# Fitting an antibody to a tyrosine-rich surface of SsaALP

How does a binder grip a surface that is both oily and polar? This site on the peptidase C51 domain of SsaALP, a probable autolysin from Staphylococcus aureus, combines a tyrosine-rich loop with parts of helices and strands. Its rings offer surfaces to pack against, while its hydroxyls, charges and backbone groups need new partners wherever water is displaced.

The target sequence is: TPTATTGSNGNASSFNHQNLYTAGQCTWYVFDRRAQAGSPISTYWSDAKYWAGNAANDGYQVNNTPSVGSIMQSTPGPYGHVAYVERVNGDGSILISEMNYTYGPYNMNYRTIPASEVSSYAFIH

The starting binder, an antibody Fv, is: VH: QVQLVQSGAEVKKPGASVKVSCKASGYTSRYQNVNWMRQAPGQGLEWMGWIAIYDGKTTYADKFQGRVTFTLDTSISTAYMELSRLRSDDTAVYYCARLIPPESEKGFNIIWGQGTLVTVSS VL: DVVMTQSPLSLPVTLGQPASISCRSSQSVVQFYGDNYLHWYLQKPGQSPQLLIYEASKRVSGVPDRFSGSGSGTDFTLKISRVEAEDVGVYYCMQIRHTPYTFGQGTKLEIK

The predicted pose of the binder on its target:
């Protein structure tokens, strides 16, 4: 894609930092995946459970409606979890990609989230 | 359809080294680990460790630390496991395995190579 | 190391009858709020292991619905509602929550 370093949202300084999330973790993967898609995010949002709030503070749109390229954020356990929305299906279900969910660090997987569960998650655009 | 194809069977003497290859065909991703396991004849499965494809970081089970080395040649989609100072109790079938997500919503799977028999005998 | 203990180690079963295999871990293998780092494999004679069930209860695509997994934390069960001849082999549970990753001893299922 054309130069994405001037991003449509968020703090410009956040776009220029290396990925400082712990390698192999969900946050690290989503940062990298967003950069690949030309929609970079801050490397300073801390644990996954804080991402929705920190993204909102940085001017990102946060709501309960998925879009392709958005980040699905959930808050299980002490750290939470984040995933990247790869596709939104016609029936309202979504396909996500994520890391350190099923097979340990560094392992990305795909997962389908049924439409009935989608509204229970926050999505960072 | 992703496959992991391993190198052929080997016969080694005690004290030698063996290097087993594991080549992926079909869909692959830098966001995966290659896990290595072994299975002695008539025995259960034993995890040896993994190597991360993205940056080459390794984790070895303590039992093998110092004798095993995992490496990658990403240009040919191949992982390697080298085990040195072989002993007769290293005789086993060695397997590689990796998470190979499908391009579609067909779901999660973990694919194992066909196995490589390494026989260590005098 | 997390010790995975399977029971029984030998399981002769009459065709068409149910079978049940237990797997117990020495430490919890649950991820917070229900995700279990516990997989079940079948190794058919002469073959490499094939994944049947992941995260304790999720069936890999193509695995018949007569296979089901349940349990959480430290106690897990694989059930086969009606055993068929193609189900013969050795079943392993594997935990991937704590390194080193570890397998149960295996349960050999045979048709009697």
């Amino acid at each position: 894609t054309p130069t994405a370093t001037t991003g449509s949202n968020g703090n410009a300084s956040s776009f220029n930092h290396q990925n400082l999330y712990t390698a192999g973790q969900c946050t690290w993967y989503v940062f990298d995946r967003r950069a690949q898609a030309g929609s970079p995010i801050s490397t300073y949002w801390s644990d996954a459970k804080y991402w929705a709030g920190n993204a909102a503070n940085d001017g990102y749109q946060v709501n309960n409606t998925p879009s392709v390229g958005s980040i699905m954020q959930s808050t299980p356990g002490p750290y939470g979890h984040v995933a990247y929305v790869e596709r939104v299906n016609g029936d309202g279900s979504i396909l996500i990609s994520e890391m350190n969910y099923t097979y340990g660090p560094y392992n990305m997987n795909y997962r389908t989230i049924p439409a009935s569960e989608v509204s229970s998650y926050a999505f960072i655009h | 359809q992703v496959q992991l194809v391993q190198s052929g069977a080997e016969v080694k003497k005690p004290g030698a080294s063996v290097k087993v290859s594991c080549k992926a065909s079909g869909y692959t991703s830098r966001y995966q680990n290659v896990n290595w396991m072994r299975q002695a004849p008539g025995q259960g499965l034993e995890w040896m460790g993994w190597i991360a494809i993205y940056d080459g970081k390794t984790t070895y089970a303590d039992k093998f630390q110092g004798r095993v080395t995992f490496t990658l040649d990403t240009s040919i989609s191949t992982a390697y496991m080298e085990l040195s100072r072989l002993r007769s109790d290293d005789t086993a079938v060695y397997y590689c395995a990796r998470l190979i997500p499908p391009e579609s919503e067909k779901g999660f799977n973990i694919i194992w190579g066909q196995g490589t028999l390494v026989t260590v005998s005098s | 190391d997390v010790v995975m203990t399977q029971s029984p180690l030998s399981l002769p079963v009459t065709l068409g009858q149910p079978a049940s295999i237990s797997c117990r871990s020495s430490q919890s293998v649950v991820q917070f709020y229900g995700d279990n780092y516990l997989h079940w494999y079948l190794q058919k004679p002469g073959q490499s292991p094939q994944l049947l069930i992941y995260e304790a209860s999720k069936r890999v695509s193509g695995v018949p619905d007569r296979f089901s997994g349940s349990g959480s934390g430290t106690d897990f069960t694989l059930k086969i509602s009606r055993v068929e001849a193609e189900d013969v082999g050795v079943y392993y549970c594997m935990q991937i929550r704590h390194t080193p990753y570890t397998f149960g001893q295996g349960t050999k299922l045979e048709i009697k």

Numbering runs sequentially along each chain and follows no antibody scheme. Binder residues are marked heavy or light, and all others belong to the target. All structures and binding changes here are a model's predictions, not measurements. Each variant is built on the running best and compared with it.

## Around target Tyr101 and the CDR1 loops

What happens when the starting design receives heavy R30K, heavy F108Y and light Y37E?

Result: The modelled interaction gets slightly stronger, and this variant becomes the running best. Light Glu37 rests against Thr102, whereas the tyrosine lay against Tyr101, and light Asp35 gains a hydrogen bond to Thr102. Heavy Tyr108 keeps the packing on Tyr103, while heavy Lys30 lacks the arginine's salt bridge to Asp32. No single mutation can take the credit.

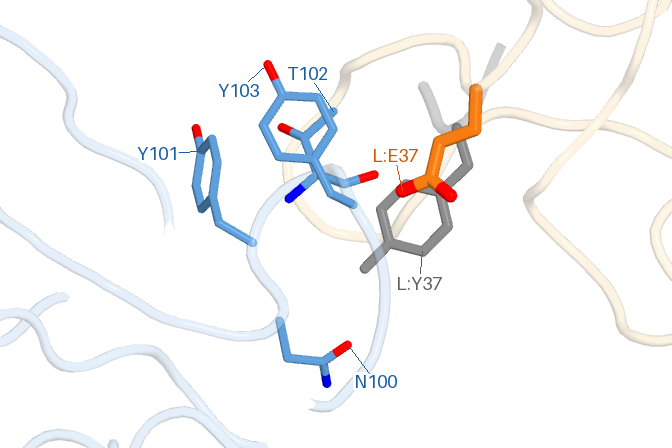
Light Y37E is shown near target Tyr101 and Thr102, with the old side chain gray, the new one orange and target residues blue. Each close-up shows one of several predicted models, with close polar atoms joined by dashes; only those that persist from model to model count as bonds in the text.

Does a ring at the heavy-chain position changed by Q32Y make a difference?

Result: The modelled interaction is about the same, so the running best stays. Glutamine and tyrosine both make a backbone-to-backbone hydrogen bond with Tyr106. That bond uses no side-chain atoms, which may explain the tolerance.

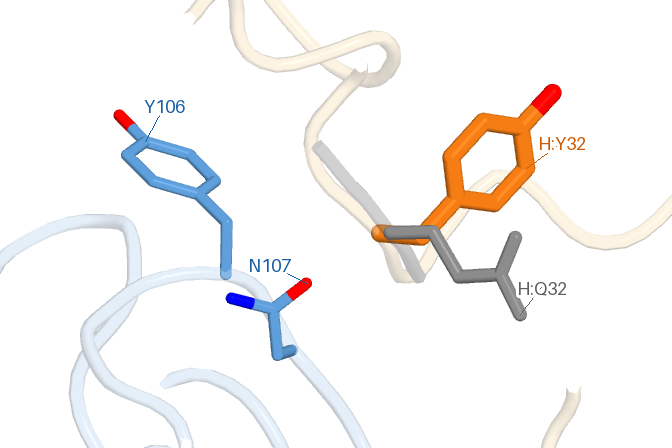
Heavy Q32Y is shown beside target Tyr106 and Asn107.

What does light E37Y do on its own?

Result: Predicted binding hardly moves, and the glutamate is kept. The restored tyrosine packs against Tyr101 as well as Thr102 and bonds to the backbone of Asn100 and Tyr101. Losses elsewhere, including the contact of heavy Tyr108 with Tyr103, may offset these gains.

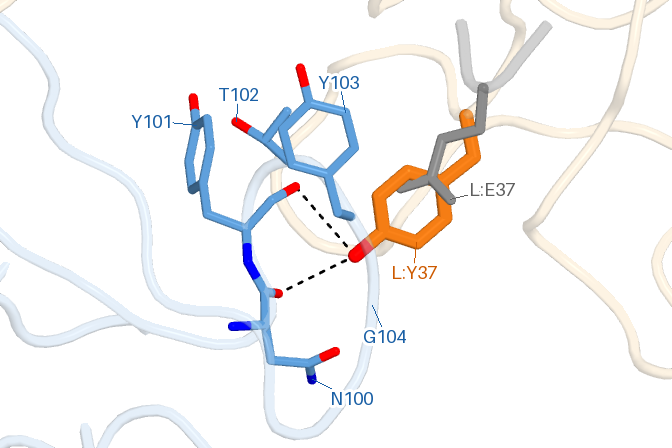
Light E37Y is shown with target Asn100, Tyr101 and Thr102.

How do heavy S104Y, light E55S and light I96L fare together?

Result: The modelled interaction becomes far weaker, and the variant is dropped. Beforehand, light Glu55 lies against Thr102 and hydrogen-bonds to Tyr103, light Ile96 grazes Thr102, and heavy Ser104 has no stable partner. Serine may be too short to stand in for the glutamate, but the variant cannot be placed reliably on the target, so the cause is uncertain.

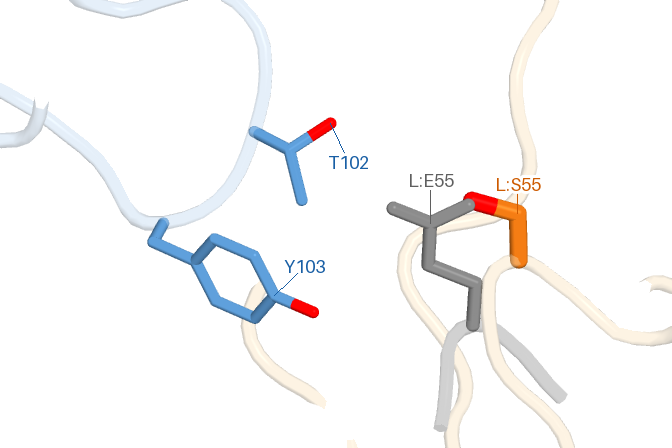
Light E55S is shown with target Thr102 and Tyr103.

What follows when light D35V swaps a charge in CDR-L1 for a small hydrophobic group?

Result: The modelled interaction strengthens, giving a new running best. The aspartate's hydrogen bond to Thr102 goes, and valine only brushes Tyr101 and Thr102. Elsewhere, heavy Lys30 forms a salt bridge with Asp32. The local contacts do not explain the gain, though valine may cost less than a carboxylate to shield from water.

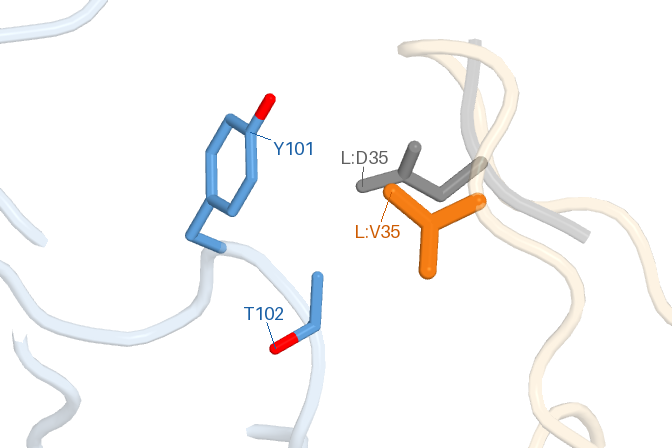
Light D35V is shown beside target Tyr101 and Thr102.

How does the same loop respond to light Y33H?

Result: Predicted binding is essentially unchanged, and the tyrosine stays. Histidine keeps the contact with Tyr101 and adds Pro76 and His81, but the salt bridge from heavy Lys30 to Asp32 disappears. Touching more residues locally need not improve the whole interface.

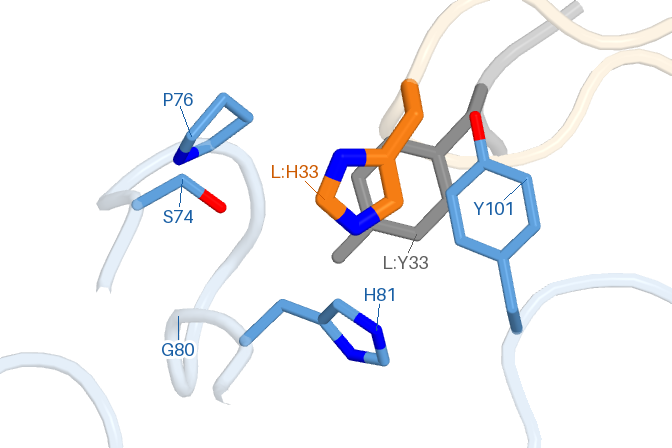
Light Y33H is shown among target Pro76, His81 and Tyr101.

## The helical patch, Tyr103 and Tyr106

What is the effect of heavy Y31V, Y54W and K57I?

Result: The modelled interaction is far weaker, and none is kept. Heavy Tyr31 packs against Tyr29, Met99 and Met108 and hydrogen-bonds to Asp32, Gln36 and the Met108 backbone; valine only contacts Trp28 and Met99. Heavy Trp54 keeps Trp28 and adds Tyr106, while heavy Ile57 loses Tyr106. Removing heavy Tyr31 is a plausible cause, although it is not tested alone.

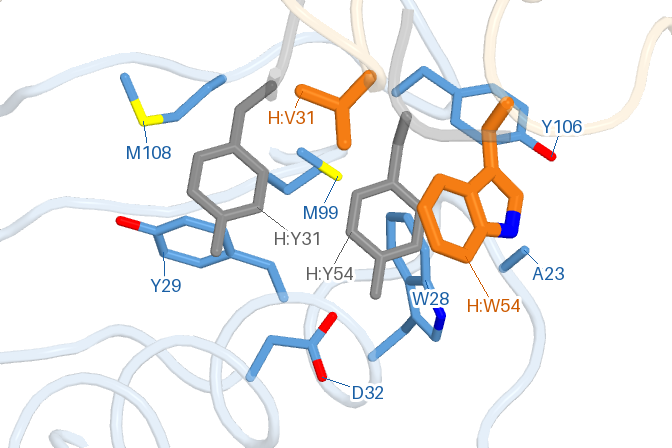
Heavy Y31V and Y54W are shown with target Trp28, Tyr29, Met99 and Tyr106.

Where do heavy D55E, light F32G and light Y101D lead?

Result: Predicted binding falls sharply, and the running best stands. In that design, heavy Asp55 hydrogen-bonds to Tyr106, light Phe32 covers Pro76, Gly77 and Pro78, and light Tyr101 skims Tyr103. The variant has no trustworthy docked arrangement to compare. Rings pack well against proline, so glycine probably gives up a useful surface.

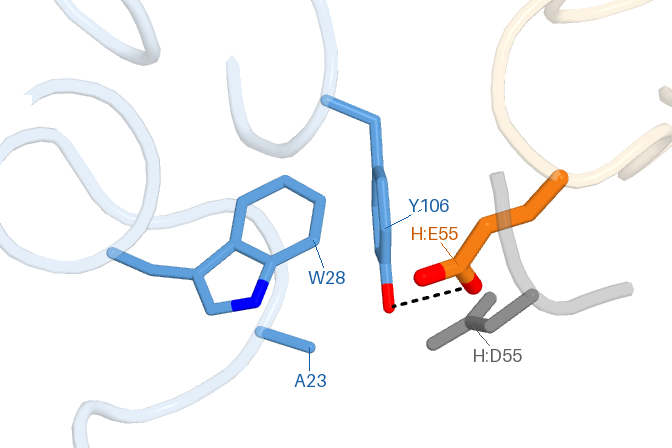
Heavy D55E is shown near target Trp28 and Tyr106.

What about heavy Y31K with light F32T and light E37S?

Result: The modelled interaction weakens, so the variant is set aside. Heavy Lys31 preserves the tyrosine's packing and backbone bond, presumably helped by its long carbon chain, but loses the hydrogen bonds to Asp32 and Gln36. Light Thr32 only grazes Pro76 and Gly77, and light Ser37 scarcely reaches Thr102, where the larger residues both packed.

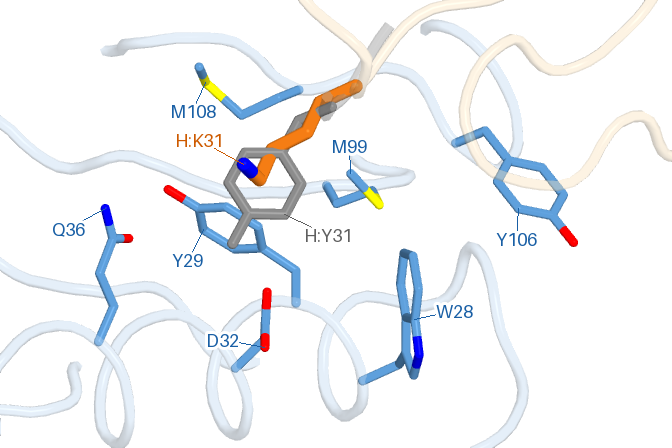
Heavy Y31K is shown with target Tyr29, Asp32, Gln36 and Met108.

How does the interface take heavy N33L, A52I and D55Y?

Result: A large drop in predicted binding rules this variant out. Heavy Leu33 touches Asn107 but lacks the asparagine's hydrogen bonds to that residue and the Pro105 backbone. Heavy Ile52 and heavy Tyr55 still meet Tyr106, and the latter adds Trp28, yet heavy Tyr31 loses Met99. The added bulk may push the binder out of position.

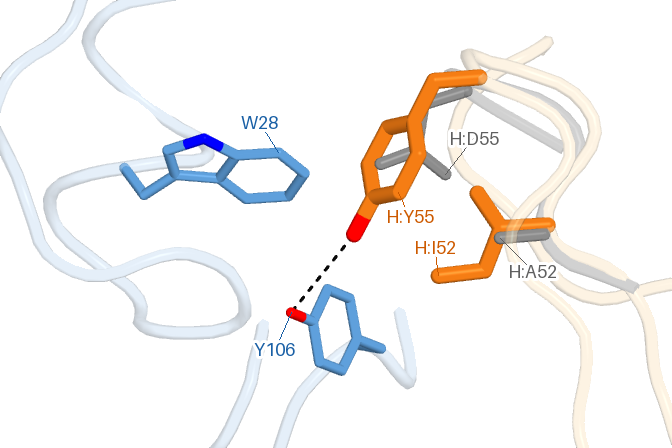
Heavy D55Y and A52I are shown by target Trp28 and Tyr106, with the old binder laid onto the new pose.

What do heavy K30R, heavy E103T and light I96V do together?

Result: They weaken the modelled interaction and are not carried forward. Heavy Arg30 lacks the lysine's salt bridge to Asp32, heavy Thr103 loses faint contacts with Arg87, Leu95 and Tyr110, and light Val96 still meets Tyr103. Arginine does form that bridge in the starting design, so its loss here probably depends on context.

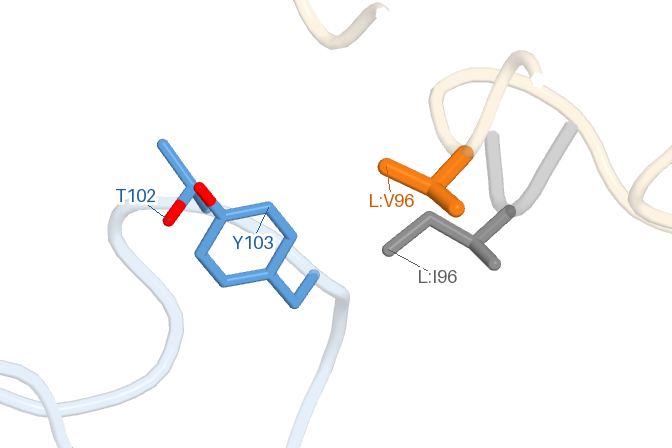
Light I96V is shown beside target Thr102 and Tyr103.

What if heavy Y31K comes with heavy K57I and L99K?

Result: The modelled interaction is weaker, leaving the running best in place. Heavy Lys31 again misses Asp32 and Gln36, and heavy Ile57 keeps only a faint contact with Tyr106. Heavy Lys99 packs against Tyr103 as leucine does and adds a bond to the Met108 backbone, but burying its charge may be costly.

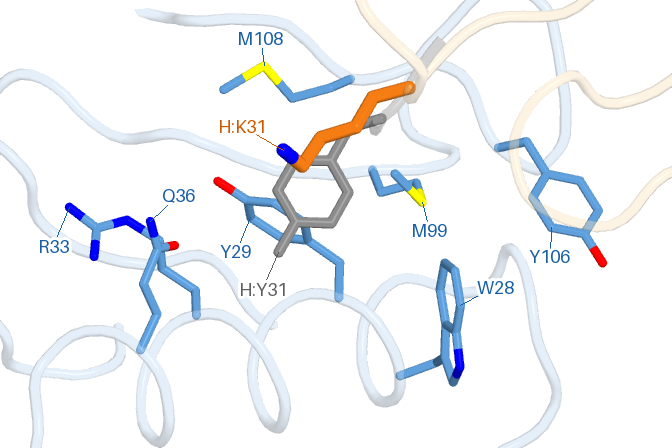
Heavy Y31K is shown among target Tyr29, Met99 and Met108.

## Along the target loop and its adjoining strands

How does the design respond to heavy Q32T, E103Y and Y108W?

Result: Predicted binding stays about level, and the mutations are not adopted. Heavy Trp108 leaves Tyr103 for Met108, Asn109 and Tyr110. Heavy Thr32 keeps the backbone bond to Tyr106 and trades a bond to Met108 for one to Asn107, while heavy Tyr103 finds no lasting partner. Lost bonds to Asp32 may cancel the new strand contacts.

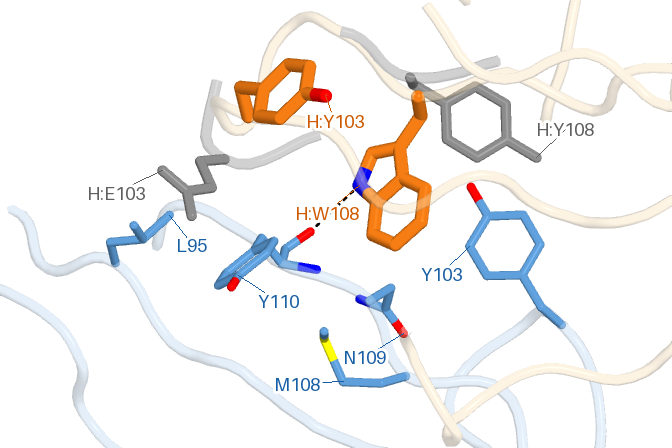
Heavy Y108W and E103Y are shown with target Tyr103, Met108, Asn109 and Tyr110.

What comes of heavy Y54N, heavy Y108V and light E37H?

Result: The modelled interaction changes little, and the running best is retained. Heavy Asn54 still meets Trp28, heavy Val108 contacts Thr102 instead of Tyr103, and light His37 replaces packing on Thr102 with a bond to the Tyr101 backbone. Neither replaced ring appears essential in this combination.

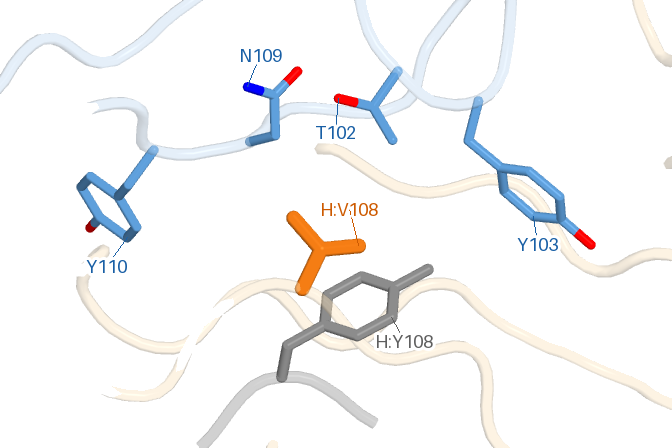
Heavy Y108V is shown near target Thr102 and Tyr103.

How do heavy N33A, heavy A52Y and light Y101V affect the fit?

Result: The modelled interaction gets much weaker, and the variant is discarded. Heavy Ala33 loses the bonds to Pro105 and Asn107, and light Val101 loses a glancing contact with Tyr103. Heavy Tyr52 keeps Tyr106 and bonds to the Pro105 backbone, but heavy Trp50 leaves Tyr106 and CDR-H1 loses its backbone pairing with Tyr106 and Met108. Crowding at heavy position 52 is again a possible cause.

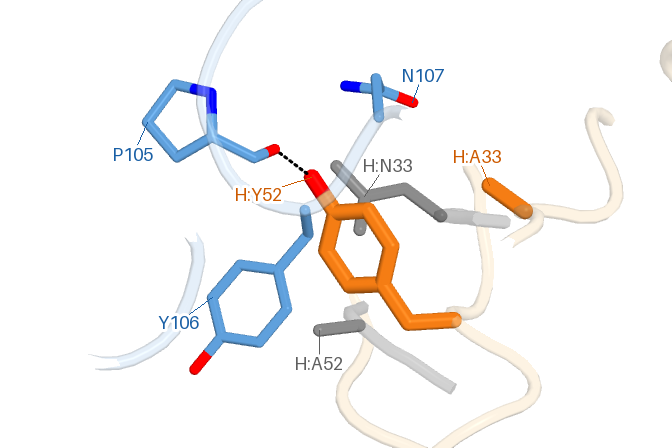
Heavy A52Y and N33A are shown along target Pro105, Tyr106 and Asn107.

Does exchanging a ring for a branched chain, with light Y33L, matter?

Result: There is no clear change in predicted binding, so tyrosine remains. Like histidine, leucine adds Pro76 and His81 to the Tyr101 contact while the Asp32 salt bridge is lost. This position seems not to require an aromatic residue.

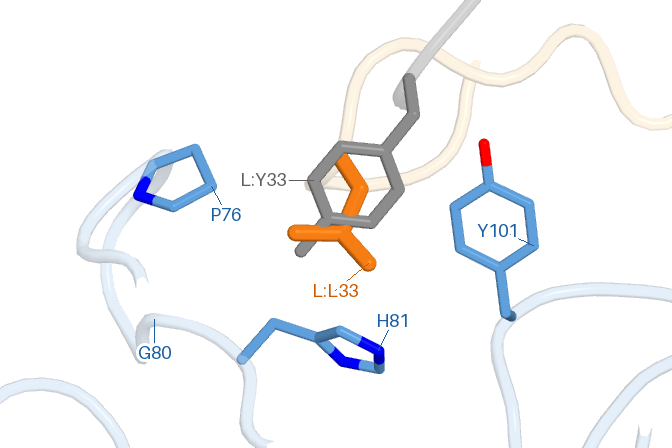
Light Y33L is shown among target Pro76, His81 and Tyr101.

What happens when heavy Q32N, heavy K106A and light Q31N each shorten a side chain?

Result: The modelled interaction becomes far stronger, making this the running best. Heavy Asn32 keeps the bonds to the Tyr106 and Met108 backbones and now packs against Asn107. Heavy Ala106 meets Arg111, where lysine had no stable contact, and light Asn31 retains the bond to the Tyr101 backbone. Heavy Ser104 also gains a backbone bond to Arg87. Removing a positive charge may let CDR-H3 approach these arginines, though the mutations' contributions cannot be separated.

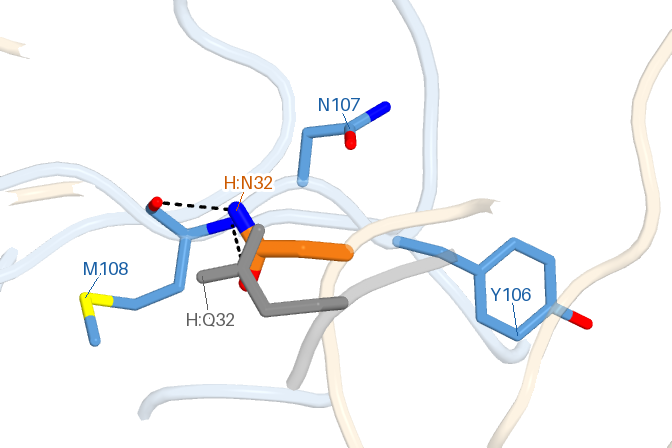
Heavy Q32N is shown with target Tyr106, Asn107 and Met108.

How does CDR-H3 handle heavy P101L, E103Y and E105D?

Result: Predicted binding weakens, and the mutations are left behind. Heavy Leu101 contacts Met108 and Asn109 instead of Tyr110, and heavy Tyr103 goes beyond the glutamate's faint touch to pack against Glu86, Leu95 and Tyr110. Heavy Asp105 meets Arg111 and bonds to Thr112 but gives up the salt bridge to Arg87. That bridge, or proline's rigidity, may be worth more than the new contacts.

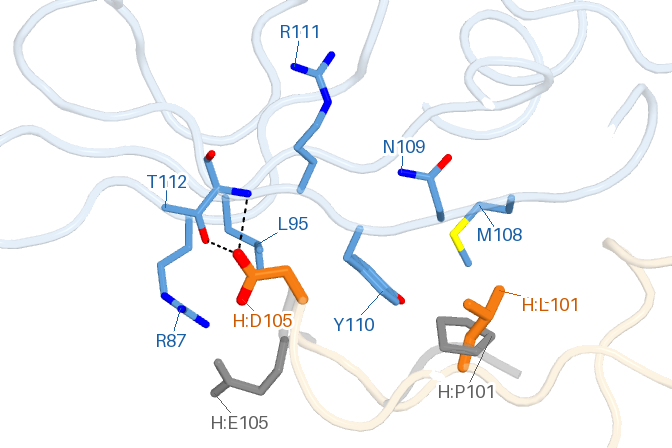
Heavy E105D and P101L are shown with target Arg87, Met108, Tyr110 and Thr112.

What do the hydrophobic mutations heavy Y31L, heavy Y108F and light E37F bring?

Result: The modelled interaction is far weaker, and the running best holds. Heavy Leu31 keeps Met99 and Met108 but loses Trp28, Tyr29 and the bond to Asp32. Light Phe37 rests on Thr102 without glutamate's bonds to that residue and the Tyr103 backbone, and heavy Phe108 shifts from Thr102 to Tyr103. Since the other two positions tolerate several residues, heavy Y31L is the likeliest cause.

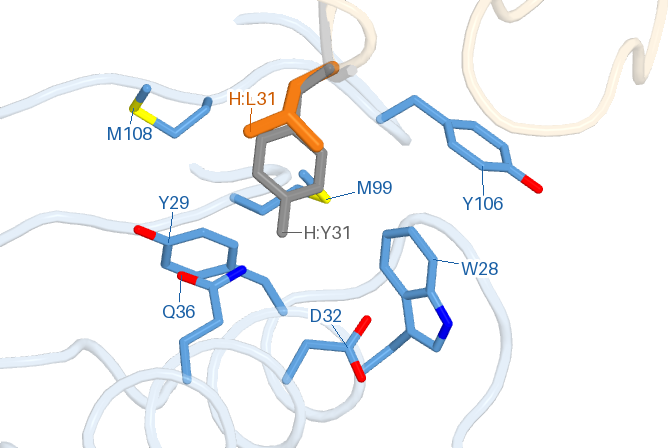
Heavy Y31L is shown with target Trp28, Tyr29, Asp32 and Met99.

## The interface as a whole

The overall best design carries heavy R30K, Q32N, K106A and F108Y with light Q31N, D35V and Y37E. Its interface is confidently predicted, and its modelled interaction is far stronger than that of the start.

Its sequence is: VH: QVQLVQSGAEVKKPGASVKVSCKASGYTSKYNNVNWMRQAPGQGLEWMGWIAIYDGKTTYADKFQGRVTFTLDTSISTAYMELSRLRSDDTAVYYCARLIPPESEAGYNIIWGQGTLVTVSS VL: DVVMTQSPLSLPVTLGQPASISCRSSQSVVNFYGVNELHWYLQKPGQSPQLLIYEASKRVSGVPDRFSGSGSGTDFTLKISRVEAEDVGVYYCMQIRHTPYTFGQGTKLEIK

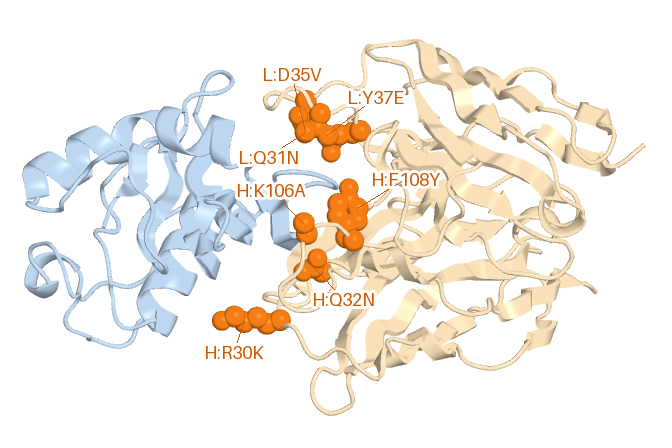
The final complex is shown with the target pale blue, the binder pale orange and side chains that differ from the start as orange spheres.

The predictions favor a tyrosine at heavy position 31, where it packs against the target's aromatic residues and methionines and hydrogen-bonds to Asp32. Beside it, heavy Asn32 and heavy Asn33 pair with the stretch from Pro105 to Met108. Heavy Trp50, a small heavy Ala52 and a hydrogen-bonding heavy Asp55 help surround Tyr106, while heavy Leu99 and light Ile96 give Tyr103 hydrophobic partners. Near Arg87 and Arg111, the favored design offers acidic heavy Glu105 and small, neutral heavy Ala106.

On the light chain, the predictions favor valine over aspartate at position 35, the only gain traced to a single mutation, and appear to favor a ring at position 32 against Gly77 and Pro78. Light positions 33 and 37 are more forgiving.

The changes to avoid are inferred from combined mutations, so each remains tentative. Predicted binding is weaker in every variant that replaces heavy Tyr31, shrinks light Phe32, or enlarges heavy Ala52 while removing heavy Asn33.